Nanobody variants against a pancrustacean sulfhydryl oxidase

The target was a sulfhydryl oxidase from Pancrustacea, or possibly one domain of it. Enzymes of this family form disulfide bonds.

Target sequence: MPSHGIDEEEKPCRACTDFKTWAKKQNRVTSPSPSKQDIPKRTDCPLDKDELGRSSWGFLHSMASYFPEKPTHSQSSDMARFFNIFAQFYPCEPCALDFQEDIKKNPPKTSSRDELAKWLCERHNTVNVKLGKPKFDCSKVHERWRDGWLDGSCD

Starting nanobody: QVQLQESGGGLVQPGGSLRLSCAASGSISYILDMGWYRQAPGKQREQVATINYAGLTDYADSVKGRFTISRDNAKNTVYLQMNSLKPEDTAVYYCNAYAILPSLGVEDSWGQGTQVTVSS

Here is the predicted structure of the unmutated complex.
């Protein structure tokens, strides 16, 4: 019967840390790292924590910005259920646990597209503050994720 | 782990009113959906009304305009105001709740039912 403790210590989680930190832990657990001069850099590698987060937020915000303005009862319930399930299966366990706790205190607001997009922006800002990043102006979510900036710079 | 307690049923004359209540207790993070279903003798259980956490509602056609569902999220309680009652509304009324647990698991729970009888 395999033990979770030993396997966890021997397999650094790439999705749980930034690449530089992950690479240092990988080198301590395995043989010496290869020289960058000897191995070509690939563009199709597993995502690290930051890349996974960026992709995940991009998907979630896009989904929220295209949610119906007047959802049916079923659409509203299903969207709320989606966020609870998403939090359960997010592959960075510390990230997932933090999000689970946040959405318990702040359940998804799925009564309209604008409420959902604002709710998600507020959740994203909670994470931004924890990471020392500036807050995003939540009045701009539809420009950022659906319509493009009003000055035409996305055109 | 989620327990549902219905109350408010009884005997009423046609055209009368009743208010049903259902309180959920146990280990609950929040309740996503709550609702009322009913079963008359010899018939299948049918949806009467549901309300989700966001406050959106869905009603059976046979009760629209006569019944109103509401909820108090802080008390984990759902209500059914039943007006203009007809003999066809006679049934056992069951409370249902779809709860999000502290583990983010889910539990679909049912009450024991409360009898509503509309008779002269």
């Amino acid at each position: 019967m395999p033990s979770h403790g030993i396997d966890e210590e021997e397999k650094p989680c790439r999705a749980c840390t930034d690449f530089k930190t992950w690479a240092k832990k990988q080198n301590r657990v395995t043989s010496p790292s290869p020289s960058k001069q000897d191995i070509p850099k690939r563009t199709d590698c597993p995502l690290d924590k930051d890349e996974l987060g960026r992709s995940s937020w991009g998907f979630l915000h896009s989904m929220a910005s295209y949610f119906p303005e007047k959802p049916t009862h079923s659409q509203s319930s299903d969207m709320a259920r989606f966020f609870n399930i998403f939090a359960q299966f997010y592959p960075c366990e510390p990230c997932a646990l933090d999000f689970q706790e946040d959405i318990k205190k702040n359940p998804p607001k799925t009564s309209s597209r604008d409420e959902l997009a604002k709710w998600l922006c507020e959740r994203h800002n909670t994470v931004n503050v924890k990471l020392g990043k500036p807050k995003f102006d939540c009045s701009k979510v539809h420009e950022r994720w659906r319509d493009g900036w009003l000055d035409g710079s996305c055109d | 782990q989620v327990q549902l307690q219905e109350s408010g049923g009884g005997l009423v004359q046609p055209g009368g009113s009743l208010r049903l209540s259902c309180a959920a207790s146990g280990s609950i993070s929040y309740i996503l959906d709550m609702g009322w279903y009913r079963q008359a003798p010899g018939k299948q259980r049918e949806q009467v009304a549901t309300i989700n956490y966001a406050g959106l509602t869905d009603y059976a056609d046979s009760v629209k305009g006569r019944f109103t569902i509401s909820r108090d999220n802080a008390k984990n309680t759902v209500y059914l105001q039943m007006n203009s009652l007809k003999p066809e509304d006679t049934a056992v009324y069951y409370c249902n709740a779809y709860a999000i647990l502290p583990s983010l698991g889910v539990e679909d729970s049912w009450g024991q039912g409360t009898q509503v009888t509309v008779s002269s």

Residues were numbered sequentially along each chain, without an antibody numbering scheme. The site on the target comprised helical residues from His73 to Gln88 and from Gln100 to Lys104, together with loop residues Pro71, Thr72, Pro107, Pro108, Thr110 and Ser111. All structures and binding effects were computed rather than measured. Each variant was made from the working design, meaning the best so far, initially the starting nanobody.

1. Leu56→Phe/Ile100→Leu changed CDR2 and CDR3. Leu56 had rested against target Pro71, His73 and Ser111, and Ile100 against target Asn84. Given these substitutions, the variant was expected to fall far short of the working design in binding. It could not be placed reliably on the target. The phenyl ring may have been too bulky, but either substitution could have been responsible.

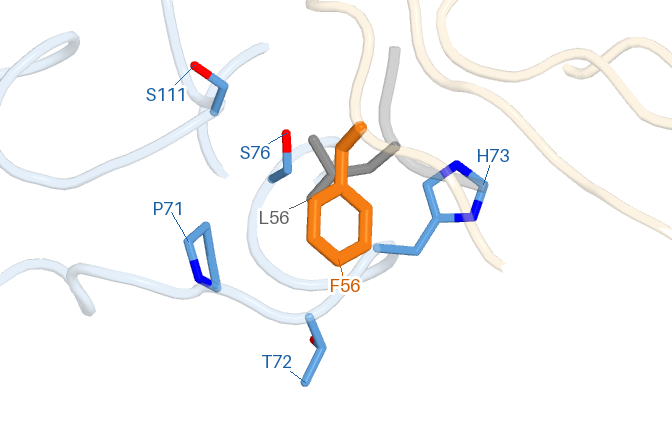
Leu56→Phe near target Pro71, His73 and Ser111, with the old side chain gray, the new one orange and target residues blue. Each close-up shows one of several predicted models, with close polar atoms joined by dashes; some don't hold up in repeat predictions, and the text doesn't count them.

2. Asn52→Tyr/Pro102→Gln altered the same loops. Asn52 had lain against target His73 and hydrogen-bonded to its backbone and to target Ser76 and Ser77, while the Pro102 backbone had bonded to target Lys104. Relative to the working design, the pair made the predicted interaction much weaker. No dependable complex emerged. Tyrosine probably could not reproduce asparagine's compact bonding network, although Gln102 may also have contributed.

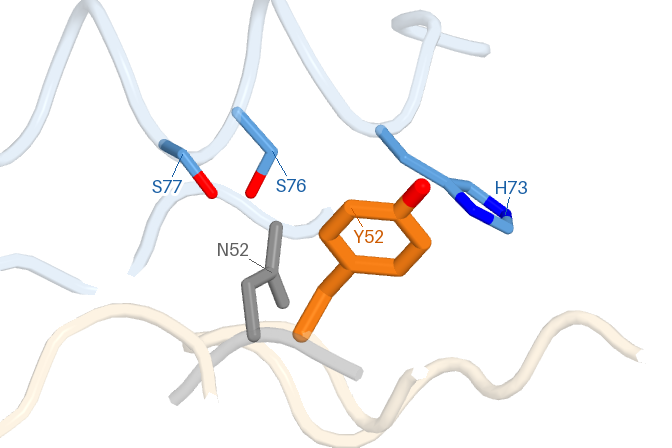
Asn52→Tyr beside target His73, Ser76 and Ser77.

3. Asn52→Thr/Ala54→Ser replaced that same asparagine and a CDR2 alanine that had touched target Ser111. This form of the binder was predicted to grip far less tightly. Its position on the target was uncertain. Threonine is small and polar but lacks an amide, so polarity alone may not have sufficed, though the serine's effect was not isolated.

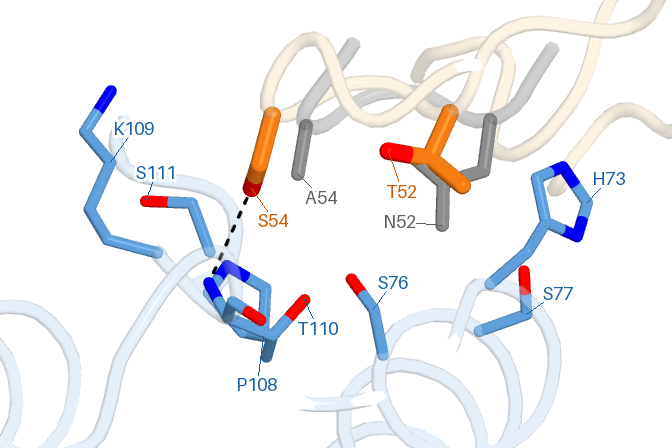
Asn52→Thr/Ala54→Ser with target His73, Ser76, Ser77 and Ser111.

4. Tyr30→Thr shortened a CDR1 residue that had hydrogen-bonded to target Asn84 and leaned on target Pro107. It left the modelled hold much looser than the working design's. No trustworthy bound arrangement was found. Aromatic rings sit well against proline, and threonine, despite keeping a hydroxyl, presumably lacked the necessary reach and surface.

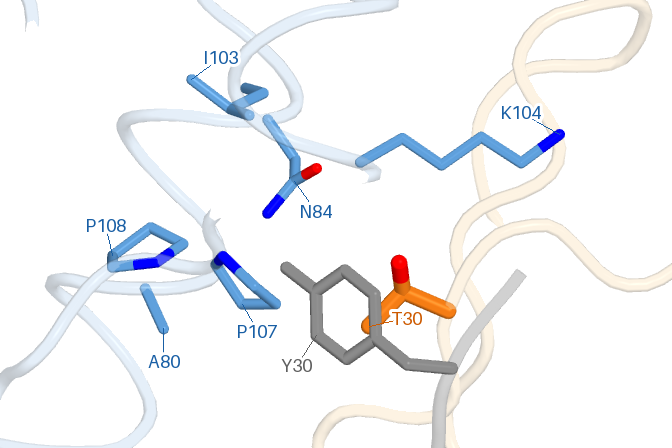
Tyr30→Thr near target Asn84, Ile103, Pro107 and Pro108.

5. Asp33→Glu/Ile100→Thr involved CDR1 and CDR3. Asp33 had formed a hydrogen bond with target Ser77 and a salt bridge with target Arg81, and Ile100 had touched target Asn84. The predicted effect was much weaker binding. The new contacts could not be assigned. Glutamate may have pushed the charge out of position, or threonine may have offered too little nonpolar surface.

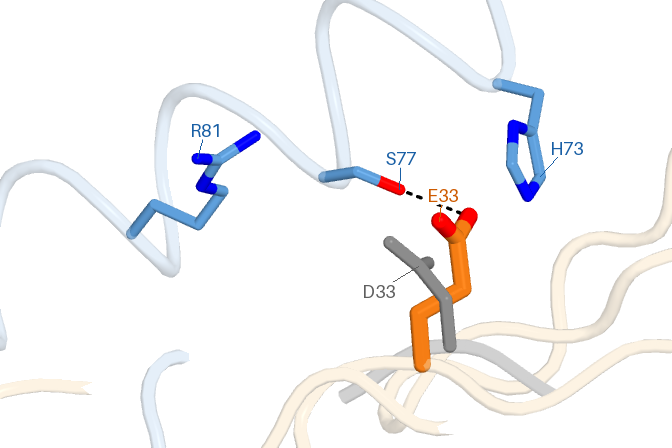
Asp33→Glu beside target His73, Ser77 and Arg81.

6. Leu32→Ile/Pro102→Glu replaced a CDR1 leucine lying against target Arg81 and the proline whose backbone had bonded to target Lys104. With both substitutions, the variant was expected to surpass the working design in binding, and it took that role. Ile32 contacted target Ser77 and Ala80 as well as Arg81, Glu102 formed a salt bridge with target Lys104, and binder Asp33 gained a hydrogen bond to target His73. A closer fit to the helix, the charge pairing or both could have helped.

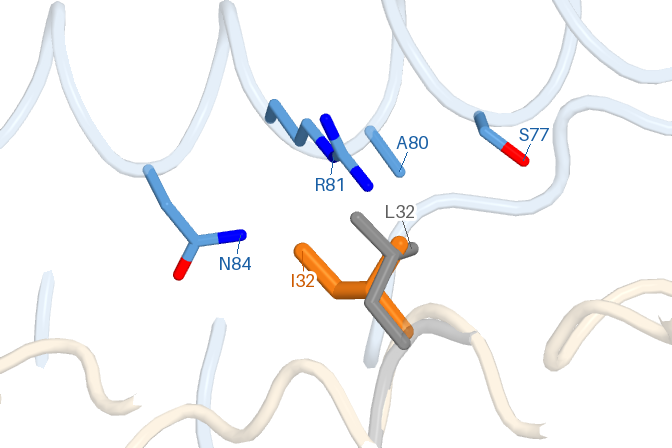
Leu32→Ile with target Ser77, Ala80, Arg81 and Asn84.

7. Leu56→Tyr enlarged the residue that met target Pro71, His73 and Ser111. Compared with the working design, it made the computed interaction far weaker. The binder had no reliable placement. This lone substitution, consistent with variant 1, suggested that the space beside target His73 accommodated an aromatic ring poorly.

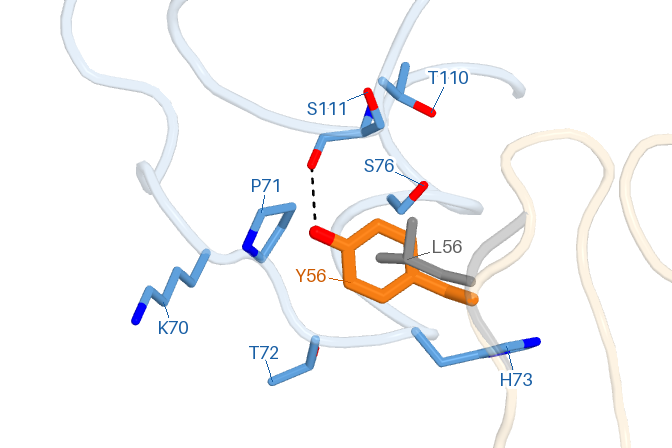
Leu56→Tyr near target Pro71, Thr72, His73 and Ser111.

8. Tyr30→Asp/Thr50→Ser removed the ring that had contacted target Asn84 and Pro107 and trimmed a CDR2 residue hydrogen-bonded to target His73. The resulting binder was predicted to grip much less tightly. Its bound geometry remained unresolved. Losing Tyr30 was a plausible cause, given variant 4, but a cost from Ser50 could not be excluded.

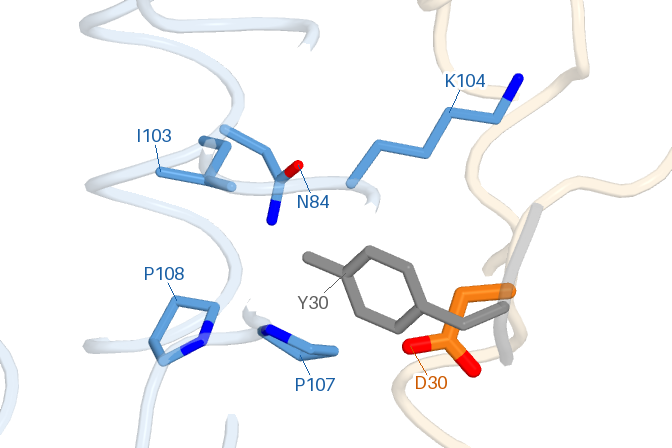
Tyr30→Asp beside target Asn84, Lys104 and Pro107.

9. Asp33→Asn neutralized the residue that had hydrogen-bonded to target His73 and Ser77 and paired with target Arg81. It left the predicted hold far looser than the working design's. No credible complex was obtained. Because asparagine is nearly the same size as aspartate, the result pointed to the carboxylate's charge or its ability to accept hydrogen bonds.

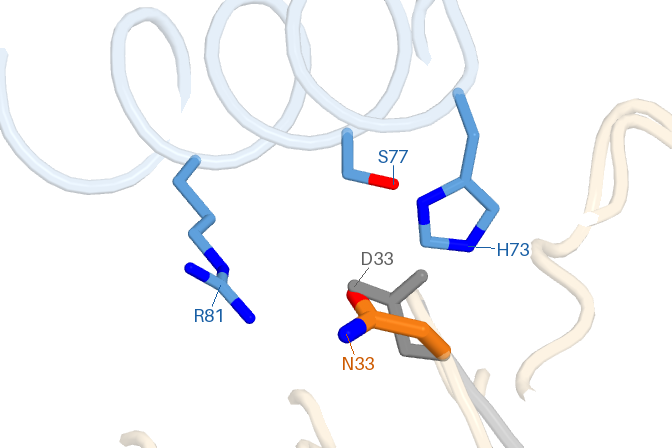
Asp33→Asn with target His73, Ser77 and Arg81.

10. Asp33→His/Tyr98→Asp replaced that same aspartate and a CDR3 tyrosine that had lain along target Arg81. The expected effect was a large loss of binding strength. The interface could not be modelled with confidence. An acid at binder position 98 apparently did not make up for the one removed, and losing the tyrosine ring may have added to the cost.

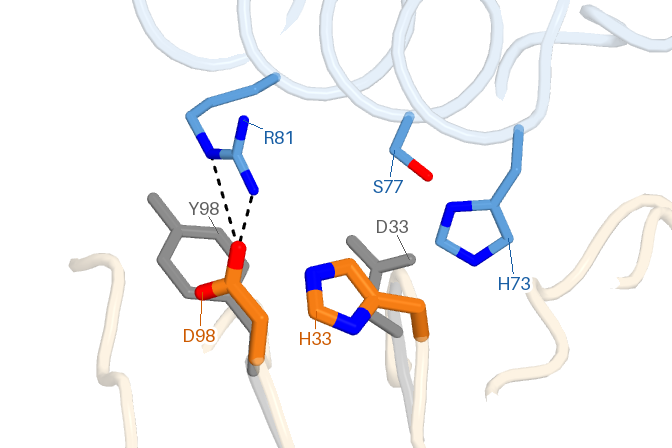
Asp33→His/Tyr98→Asp near target His73, Ser77 and Arg81.

11. Tyr53→Arg placed a positive charge where a CDR2 ring had rested on target Pro107. Given this substitution, binding was expected to fall well short of the working design's. Arg53 still touched that proline, binder Asn52 gained a hydrogen bond to the backbone of target His73, and binder Leu56 lost contact with target Ser111. These shifts did not readily explain so large a drop, and the charge itself may have been unfavorable.

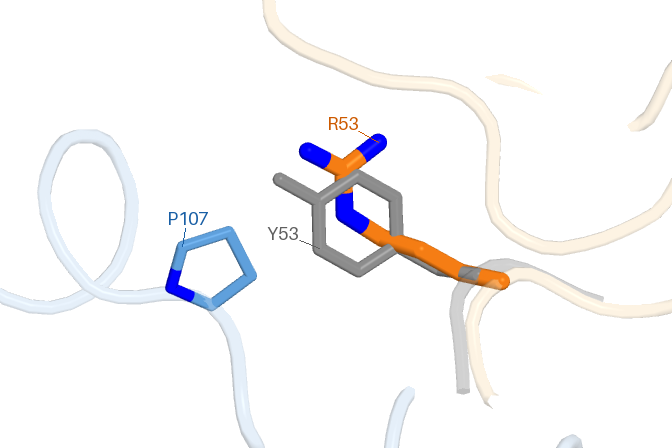
Tyr53→Arg beside target Pro107.

12. Thr50→Leu/Leu56→Ile changed the binder's surface around target His73. Thr50 had hydrogen-bonded to it, and Leu56 had touched it along with target Pro71 and Ser111. Relative to the working design, the pair made the predicted interaction stronger, and both substitutions were carried forward. Leu50 and Ile56 lay against the histidine, and Ile56 retained the contact with target Ser111 but not Pro71. Nonpolar cover for the imidazole ring may have outweighed the lost hydrogen bond, though neither substitution was tested alone.

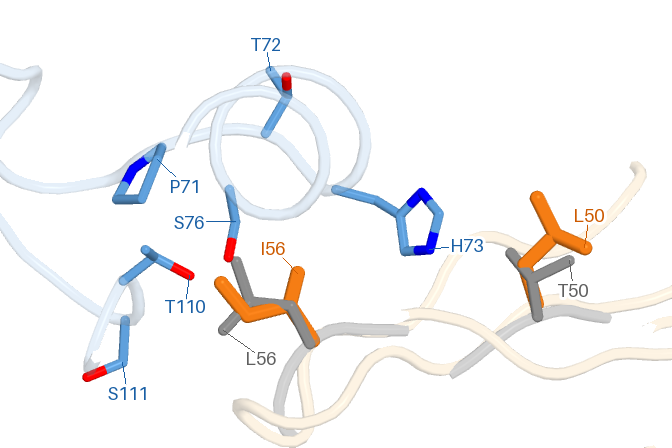
Thr50→Leu/Leu56→Ile with target Pro71, His73 and Ser111.

13. Ser29→Tyr/Ile56→Asn replaced a CDR1 serine touching target Lys104 and the isoleucine against target His73 and Ser111. This form was computed to grip far less tightly. No convincing placement resulted. A polar amide may have suited position 56 poorly, or the bulk of Tyr29 may have interfered.

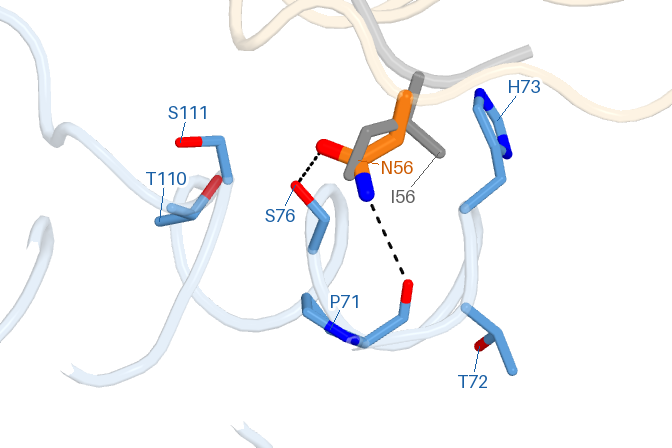
Ile56→Asn near target Pro71, His73 and Ser111.

14. Tyr53→Gln exchanged the ring on target Pro107 for a neutral amide. It left the modelled hold about as it was, and the working design kept Tyr53. Gln53 hydrogen-bonded to target Thr110, while binder Ile56 lost contact with target Ser111. The new bond plausibly offset the lost packing.

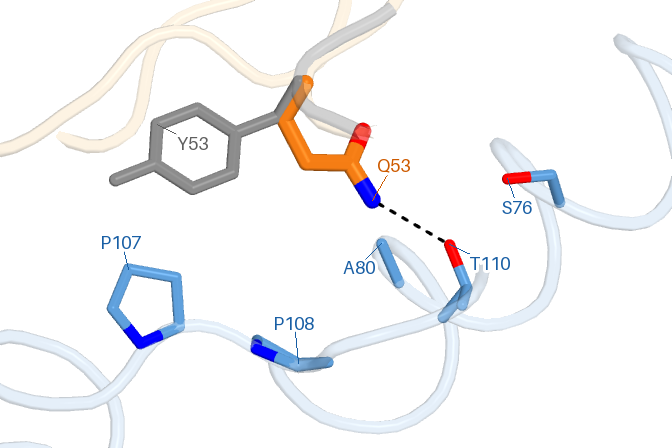
Tyr53→Gln beside target Pro107, Pro108 and Thr110.

15. Tyr30→Val/Tyr53→Phe altered the tyrosines against target Pro107, of which Tyr30 had also hydrogen-bonded to target Asn84. The predicted effect was far weaker binding. The complex was too uncertain to interpret. Since position 53 had tolerated glutamine and every earlier replacement of Tyr30 had fared badly, valine seemed the more probable cause.

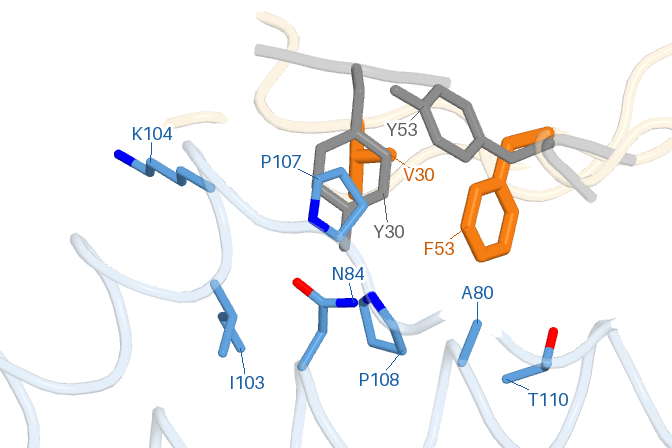
Tyr30→Val/Tyr53→Phe with target Asn84, Ile103, Pro107 and Thr110.

16. Tyr53→Asn/Leu104→Ala shortened the residue on target Pro107 and a CDR3 leucine that had touched target Gln100 and Lys104. The variant was expected to roughly equal the working design in binding, and it was not adopted. Asn53 only grazed the proline. Ala104 still met target Gln100, and its backbone hydrogen-bonded to target Gln88. Binder Ile56 lost contact with target Ser111, and binder Glu102 lost its salt bridge to target Lys104. Either those contacts mattered little or the new bond compensated.

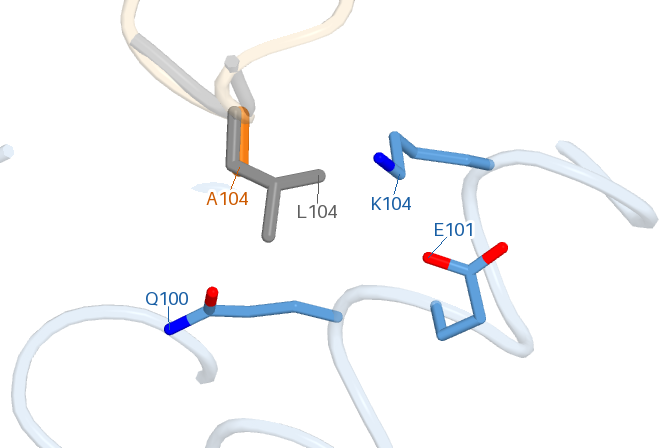
Binder Leu104→Ala near target Gln100, Glu101 and Lys104.

17. Ile32→Tyr/Ile51→Tyr put rings into CDR1 and CDR2. Ile32 had sat against target Ser77, Ala80 and Arg81, whereas Ile51 had scarcely reached target His73. Relative to the working design, the pair made the predicted interaction much weaker. Tyr32 hydrogen-bonded to target Ser76 and Thr110 and still touched Ser77 and Ala80, but no longer Arg81. Tyr51 stayed peripheral. Binder Tyr30 gained contact with target Lys104, while binder Asp33 lost its salt bridge to target Arg81. Disturbance around that arginine, or strain within the binder from Tyr51, may have outweighed the added bonds.

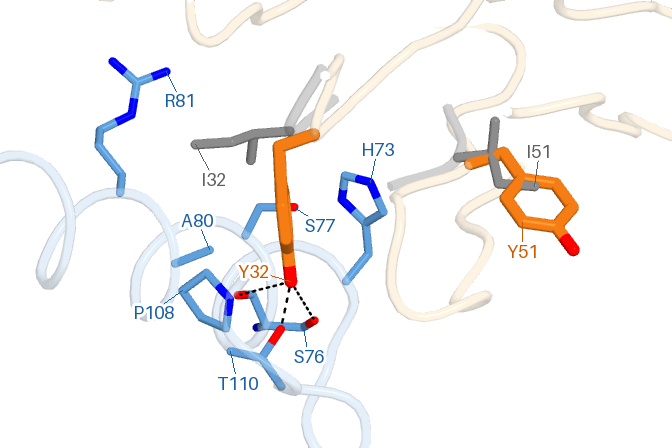
Ile32→Tyr/Ile51→Tyr with target His73, Ser76, Ser77, Arg81 and Thr110.

18. Leu104→Phe enlarged the CDR3 residue lying against target Gln100 and Lys104. This form was predicted to grip more tightly and became the working design. Phe104 kept those contacts and also reached target Asn84, Ala87, Gln88 and Ile103. Binder Tyr30 gained contact with target Ile103 and Pro108 but lost its hydrogen bond to target Asn84, and binder Glu102 lost its salt bridge. A ring spanning both helical stretches probably contributed more than those polar interactions had.

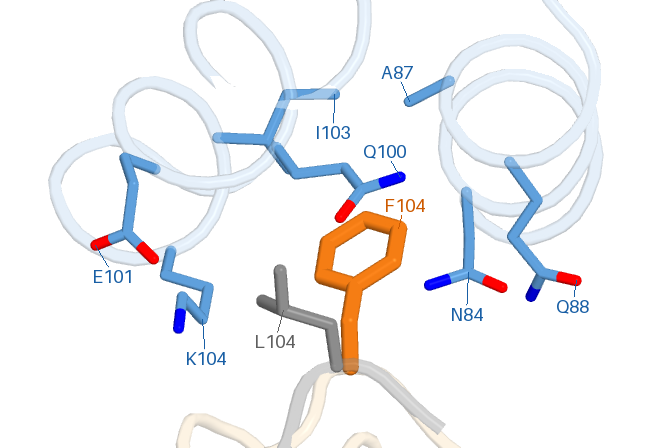
Binder Leu104→Phe among target Asn84, Ala87, Gln88, Gln100, Ile103 and Lys104.

The best design overall was variant 18, carrying Leu32→Ile/Thr50→Leu/Leu56→Ile/Pro102→Glu/Leu104→Phe. It was predicted to bind far better than the starting nanobody, and its interface was modelled with confidence.

Final sequence: QVQLQESGGGLVQPGGSLRLSCAASGSISYIIDMGWYRQAPGKQREQVALINYAGITDYADSVKGRFTISRDNAKNTVYLQMNSLKPEDTAVYYCNAYAILESFGVEDSWGQGTQVTVSS

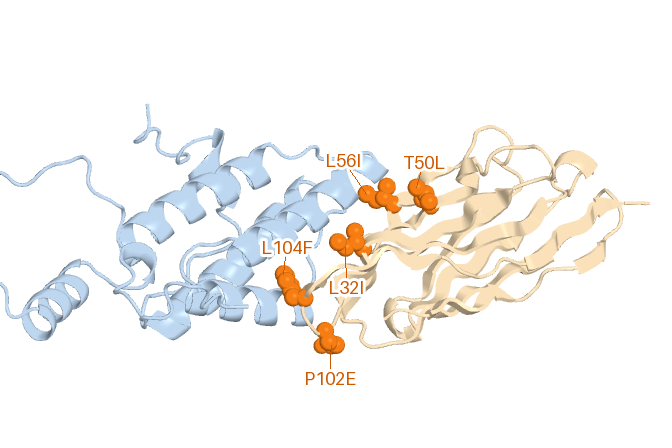
The whole final complex, with the target pale blue, the binder pale orange and side chains that differ from the start as orange spheres.

Against this target, the predictions favored a compact polar center surrounded by well-fitted nonpolar side chains. At the center, binder Asp33 hydrogen-bonded to target His73 and Ser77, and binder Asn52 to target Ser76 and Ser77. The case for aspartate was the more direct, although its salt bridge to target Arg81 was absent from the final model. Around them, the favored residues were aliphatic: Ile32 against target Ser77, Ala80 and Arg81, and Leu50 and Ile56 against target His73, each introduced as part of a pair. Aromatic rings were favored at binder position 30, against target Ile103, Pro107 and Pro108, and at position 104, between the helical stretches. Binder Tyr98 and Ile100 stayed against target Arg81 and Asn84, respectively, and Glu102 ended with a backbone hydrogen bond to target Lys104, but their individual worth was untested.

The predictions argued against shrinking Tyr30, neutralizing Asp33, putting an aromatic ring at position 56 or placing arginine at position 53, where neutral amides were tolerated. Replacing Asn52, lengthening Asp33, making position 56 polar and putting tyrosines at positions 32 and 51 were also disfavored, though only combined substitutions supported this. Added hydrogen bonds did not reliably improve predicted binding, whereas every adopted variant brought new nonpolar contact while retaining Tyr30, Asp33 and Asn52.